# Fitting a nanobody to a LuxR-type helix-turn-helix protein

The nanobody in this tutorial covers a surface formed by helices and a short loop on its target, an HTH luxR-type domain-containing protein from an Acidobacteriota bacterium. Where one helix runs into the loop, the target's backbone is open to hydrogen bonding. Nearby lie two hydrophobic patches, one of leucine and methionine and one of aromatic residues.

Target sequence: MQASRQLGHTSVGDGRGPKMGNTSRHIDLTPRERDVVRGVVAGWKNRQMAQEFGLTEQAVKNVLSNVYHKCHVRNRLELAMFAMRHHLVPD

Starting nanobody: DVQLVESGGGLVQAGGSLRLSCAASGFTISSSNMYWGRQAPGKGREWVSGILSDGGEKAYASSVKGRFTISRDNAKNTLYLQMNNLKPEDTALYYCVKISLSVDSRYGSGTVTAYWGQGTQVTVSS

This is the structural model for those sequences.
Amino acid sequence: MQASRQLGHTSVGDGRGPKMGNTSRHIDLTPRERDVVRGVVAGWKNRQMAQEFGLTEQAVKNVLSNVYHKCHVRNRLELAMFAMRHHLVPD
Amino acid sequence: DVQLVESGGGLVQAGGSLRLSCAASGFTISSSNMYWGRQAPGKGREWVSGILSDGGEKAYASSVKGRFTISRDNAKNTLYLQMNNLKPEDTALYYCVKISLSVDSRYGSGTVTAYWGQGTQVTVSS
Repeated sequence: MQASRQLGHTSVGDGRGPKMGNTSRHIDLTPRERDVVRGVVAGWKNRQMAQEFGLTEQAVKNVLSNVYHKCHVRNRLELAMFAMRHHLVPD
Repeated sequence: DVQLVESGGGLVQAGGSLRLSCAASGFTISSSNMYWGRQAPGKGREWVSGILSDGGEKAYASSVKGRFTISRDNAKNTLYLQMNNLKPEDTALYYCVKISLSVDSRYGSGTVTAYWGQGTQVTVSS
């Protein structure tokens, strides 16, 4: 496609172009919380996240609890869908 | 190699039904969250539905809730989207999506990679 910009260049987010303006202004995730969100979106279990991020499973659970509260979601899948809709993880 | 091959699209009249399939290879579908996305003509991609890696929880965009059902068959390594009561606004190229995370120890954060299939076209006529 001569306008490969439409397939590989399509603004996946909100289509505005500015990458920094894509996230929700209500959600302020710490770097650790953002990492855990990335793991949730990818389908990682708490044990896997603990191993990969150098945390205990309980620490992962605590981070998830804070993230659920901040995002006003009830569970892991709601968090994953919310995170993708609001571009809380990389594209 | 991760591969996702969608099928089951077609032309259908409003009110009709279609069942999309996504054959996955290169990974075990039960070990990953799986998603359906779509892109309507002239619009950006949007998320439609997701299912957790352990198969328990499902989520839907508000525009399709009650009409679409995501499911999977772990023995066939295949993801499904049952679409009922189709509307013209459901017309889109539908993609099966897997998201992977790779941790880069140099930066302390992970890199997210999205794998998209080629898509299967759904066209709903009035």

Residues are numbered sequentially along each chain, not by an antibody scheme. Every structure and outcome here is a computational prediction, and none has been measured.

At the start, binder N33, Y35 and S53 hydrogen-bond to the backbone of target V40, V41 and G43, respectively. Binder W47, L52, E57 and A59 help cover target L77, M81 and M84, while CDR3 reaches across to target W44 and F53. Each trial makes one substitution in the parent sequence, the best design so far, and is judged against it.

## The methionine patch and the aromatic edge

Trial 1 makes Y35E in CDR1, and predicted binding is greatly reduced. The tyrosine bonds to the backbone of target V41 and lies against target M81 and M84, whereas the glutamate variant cannot be placed reliably on the target. A shorter, charged side chain probably suits these nonpolar neighbours poorly.

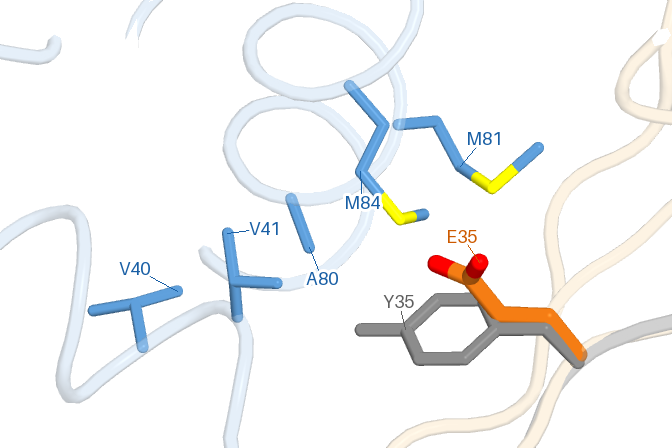
Y35E near target V40, V41, A80, M81 and M84, with the variant overlaid on the parent's pose, the old side chain in gray, the new one in orange and target residues in blue. Here and below, any dashes link polar atoms that lie close in one sampled model; the text follows the consensus of the predictions, so the two can differ.

Trial 2 introduces G108R in CDR3, and computed binding goes up. The glycine only grazes target D35, while the arginine rests against target F53. The binder shifts, gaining a hydrogen bond from its G110 backbone to target D35 and losing the contact between its E57 and target L77. A long side chain may help by covering aromatic surface that glycine cannot reach. G108R enters the parent sequence.

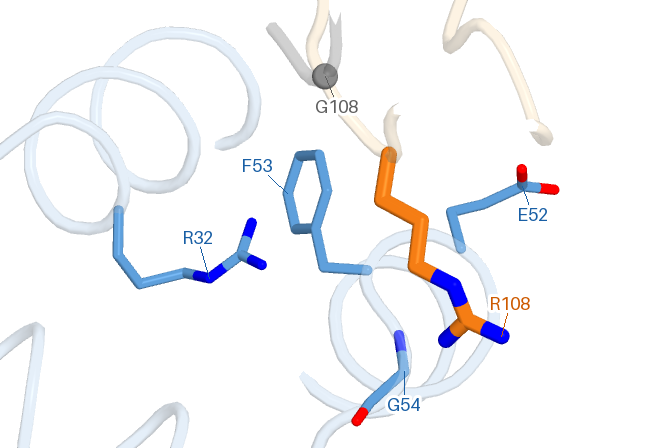
G108R with target R32, E52, F53 and G54.

Trial 3 tests R108K, which leaves predicted binding essentially unchanged. Although the pose moves, lysine lies against target F53 as arginine does. This suggests that a long, positively charged side chain is enough, whichever group it ends in. The parent sequence keeps R108.

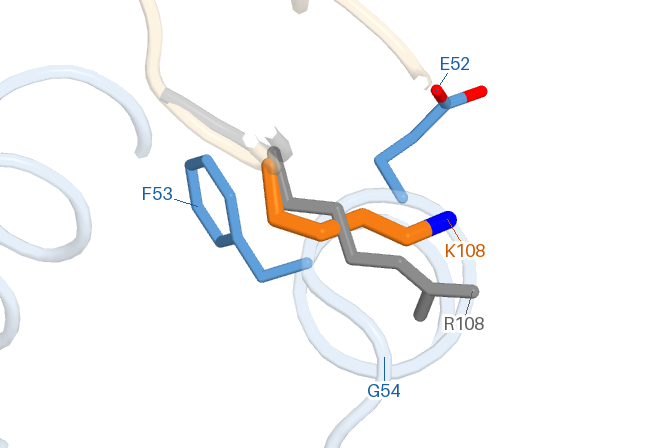
R108K beside target E52, F53 and G54, with the parent overlaid on the new pose.

Trial 4 makes G50R in CDR2, and predicted affinity is far lower. The glycine sits just within reach of target M81, and with arginine no dependable binding arrangement emerges. There is probably too little room here for a large, charged side chain, so G50 stays.

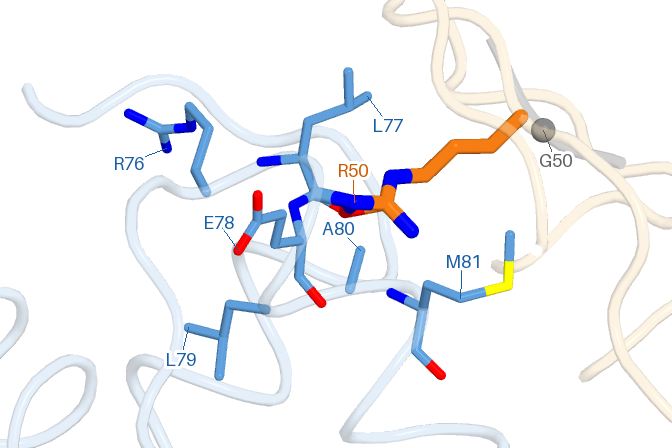
G50R with the target stretch from R76 to M81.

With A59F in CDR2, trial 5 improves predicted binding. Alanine and phenylalanine both contact target L77 and M81, but the ring presumably covers these hydrophobic side chains more fully. As the pose adjusts, binder E57 regains target L77, binder I99 reaches target V89 and binder R108 meets target G54, while binder Y35 loses target M81. A59F is carried forward alongside G108R.

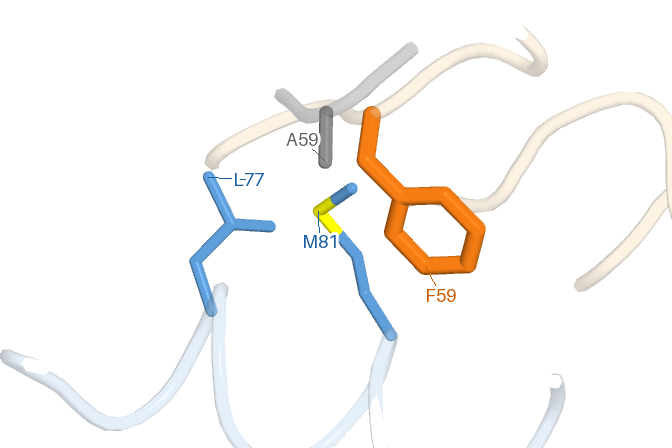
A59F with target L77 and M81.

## Around the helix from target D35 to A42

Trial 6 puts S100V into CDR3, and computed binding goes down. Serine brushes target A42, and valine makes no consistent contact with the target. So small a difference hardly explains the result. Valine branches close to the backbone, which might disturb the shape of CDR3. The parent sequence retains S100.

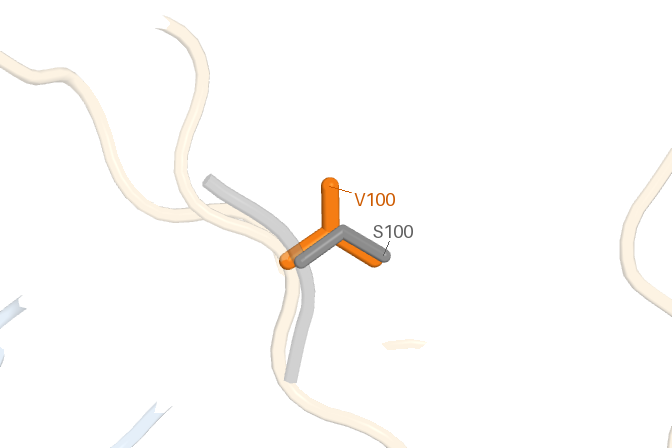
S100V, with the parent overlaid on the new pose and no target residue near enough to draw.

Trial 7 makes Y35F, and predicted affinity is much lower. The ring still meets target M84, but without the hydroxyl it cannot hydrogen-bond to the backbone of target V41. Elsewhere, binder W116 gains target D91 and binder R108 loses target G54. Because the two side chains differ only by that hydroxyl, its bond appears to be a central part of the interface. Y35 stays.

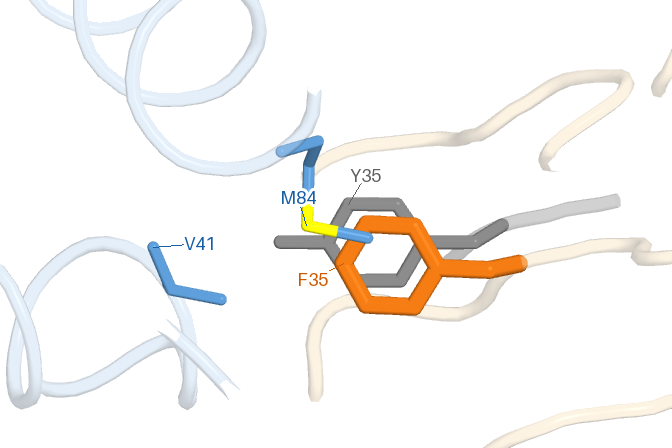
Y35F with target V41 and M84.

In trial 8, G110L in CDR3 reduces predicted binding. Glycine's backbone hydrogen bonds to target D35 and R38 give way to leucine packing against target D35 and F53. In the shifted pose, binder Y35 gains packing with target V41 and binder W116 with target D91. However, binder V103 loses target E52, and binder R108 loses both target F53 and a bond to the target E52 backbone. Leucine seems to compete with arginine for the same aromatic surface, and it is not kept.

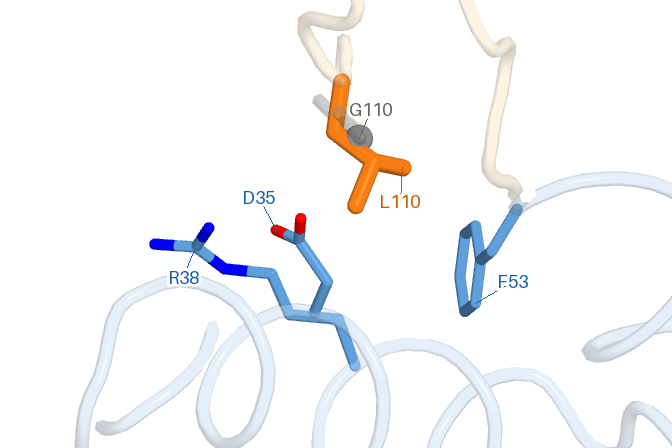
G110L with target D35, R38 and F53.

## The surfaces at target L77 and A42

Trial 9 tests K58F in CDR2, and predicted affinity is about the same. Lysine and phenylalanine each make only marginal contact with target L77. Unlike its neighbour at binder position 59, this ring apparently has little target surface to cover. The parent sequence keeps K58.

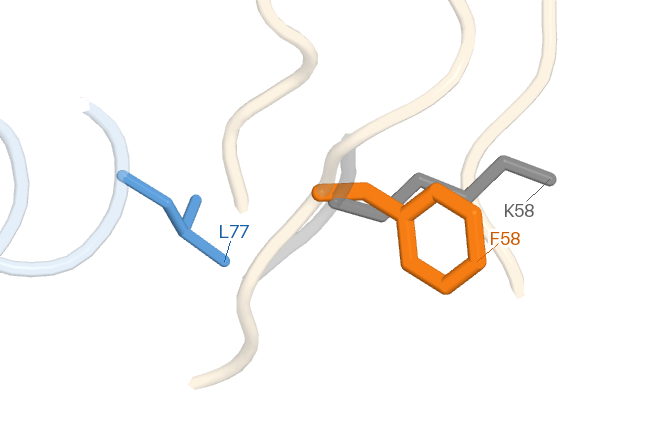
K58F near target L77, with the parent overlaid on the new pose.

Trial 10 introduces Y35I, and computed binding goes down sharply. Tyrosine bonds to the target V41 backbone and contacts target M84, while the isoleucine variant has no trustworthy placement. Hydrophobic character alone seems unable to replace the tyrosine's reach and hydroxyl, so Y35 remains.

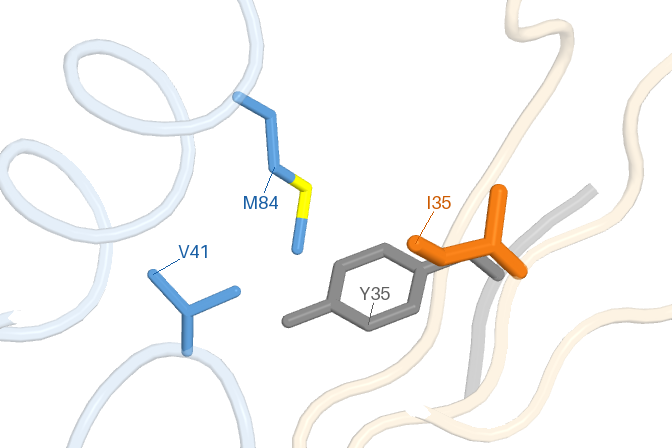
Y35I with target V41 and M84.

Trial 11 makes S32E in CDR1, and predicted binding is reduced. Both side chains only skim target A42, but the pose shifts and binder I99 loses target V89. The local contacts offer no clear cause, though a larger side chain may fit less easily here. The substitution is dropped.

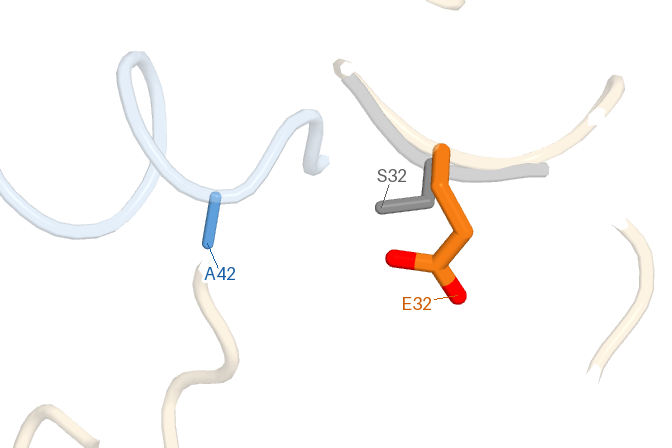
S32E near target A42, with the parent overlaid on the new pose.

Trial 12 makes L52Q in CDR2, and predicted affinity is higher. Leucine contacts target L77, whereas glutamine lies against target R76, whose charged end may favor a polar neighbour. The binder resettles so that its S32 bonds to the target A42 backbone and its Y35 and W47 meet target M81. In exchange, binder N33 loses a bond to the target V41 backbone, and binder I99 and V112 leave target V89. The benefit could come from this reseating as much as from glutamine's own contact. L52Q joins the parent sequence.

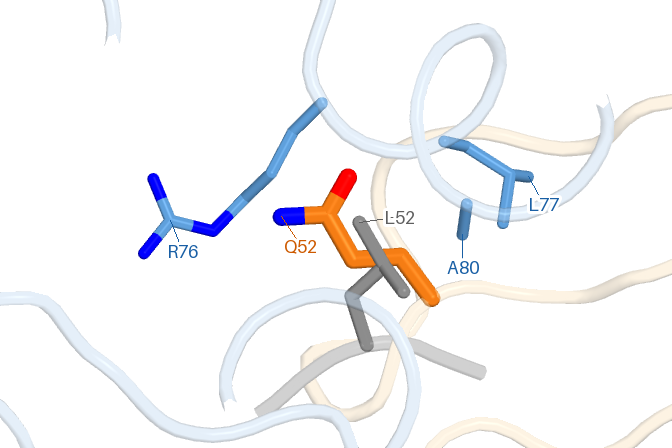
L52Q with target R76, L77 and A80.

## The turn from target A42 to K45

Trial 13 tests S100T, and predicted binding is strongly reduced. Threonine, like serine, has only glancing contact with target A42. Binder Q52, I99 and V112 gain contacts with target L77, A42 and V89, respectively. Meanwhile, the backbone-to-backbone bond between binder N33 and target A42 disappears, as does the packing of binder S53 against target G43 and binder E57 against target L77. Threonine branches as valine does, so both results suggest that branching here disturbs the wider fit. S100 stays.

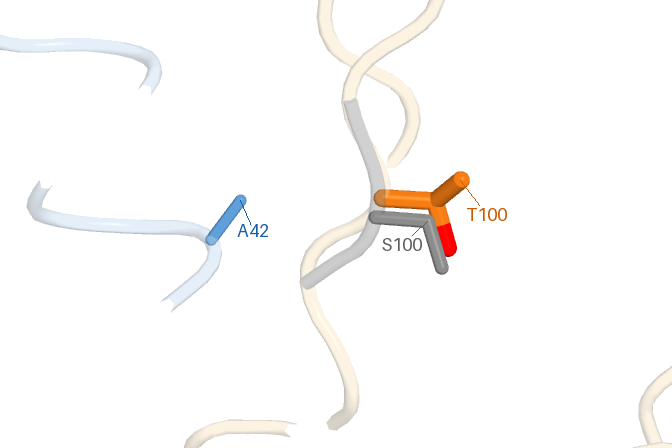
S100T with target A42.

With S53D in CDR2, computed binding goes down in trial 14. Serine nestles against target G43 and bonds to its backbone, while aspartate instead forms a salt bridge with target K45. Binder S32 and N33 also lose their bonds to the target A42 backbone, and binder V112 loses target D91. The new charge pair apparently does not repay these losses, and the parent sequence retains S53.

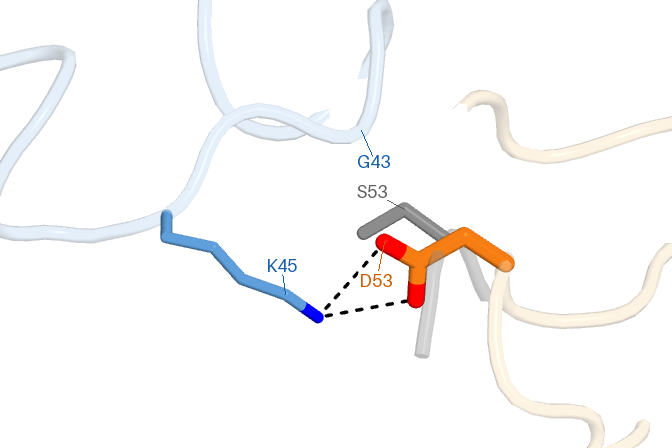
S53D with target G43 and K45.

Trial 15 introduces Y35S, and predicted affinity is far lower. Where tyrosine joins the target V41 backbone and touches target M81 and M84, serine yields no reliable complex. It has a hydroxyl, but is probably too short to deliver it or to cover the methionines. Y35 is kept.

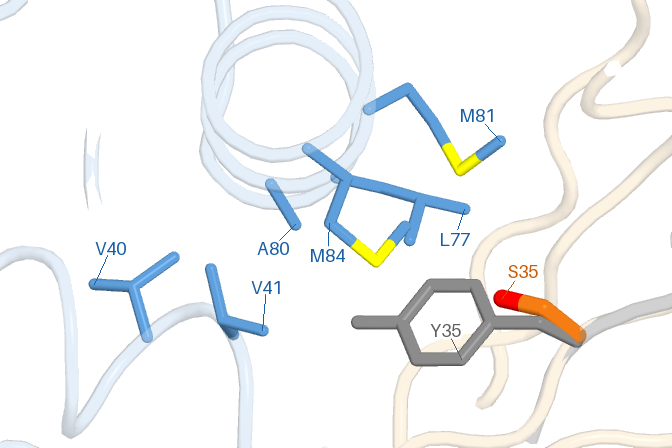
Y35S among target V40, V41, L77, A80, M81 and M84, with the variant overlaid on the parent's pose.

Trial 16 makes S32I, and predicted binding is reduced. In this parent sequence, serine bonds to the backbone of target A42, which isoleucine merely grazes. Losing the bond may contribute, but glutamate also fares worse in a parent that lacks it, so a preference for a small side chain better fits both results. S32 stays.

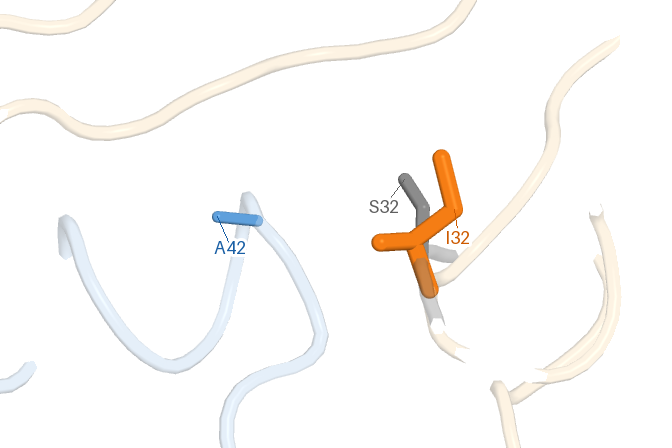
S32I with target A42.

## The interface as a whole

The best design combines L52Q, A59F and G108R. Its predicted binding is greatly improved over the start, and its interface is modelled with confidence.

Final nanobody: DVQLVESGGGLVQAGGSLRLSCAASGFTISSSNMYWGRQAPGKGREWVSGIQSDGGEKFYASSVKGRFTISRDNAKNTLYLQMNNLKPEDTALYYCVKISLSVDSRYRSGTVTAYWGQGTQVTVSS

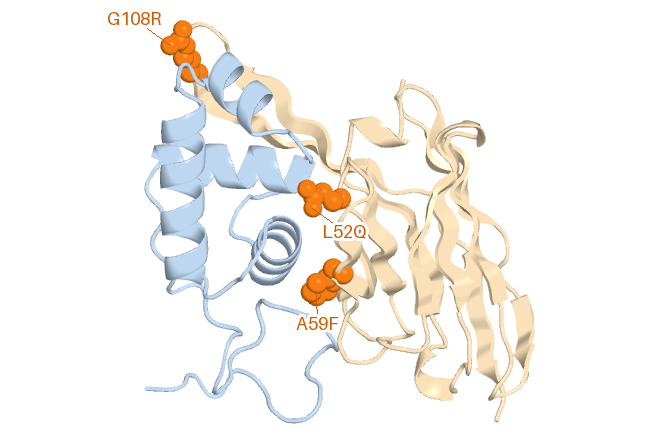
The final complex, with the target in pale blue, the binder in pale orange and the side chains changed by L52Q, A59F and G108R as orange spheres.

The predictions favor a binder that hydrogen-bonds to the target backbone from V40 to G43, here through binder S32, N33, Y35 and S53. Tyrosine at binder position 35 is the clearest preference, apparently because it combines reach, a hydroxyl and a ring that covers methionine.

Around these bonds, they favor phenylalanine at binder position 59 against target L77 and M81, glutamine at binder position 52 beside target R76, and arginine or lysine at binder position 108 against target F53. Binder W47, I99, L101, V103 and V112 supply further nonpolar contacts, although no trial varies them.

The predictions also favor keeping the binder's glycines at 50 and 110 and its serines at 32, 53 and 100. They argue against bulk at 32, 50 or 110, branching at 100, and trading hydrogen bonds to the target's backbone for a salt bridge at 53.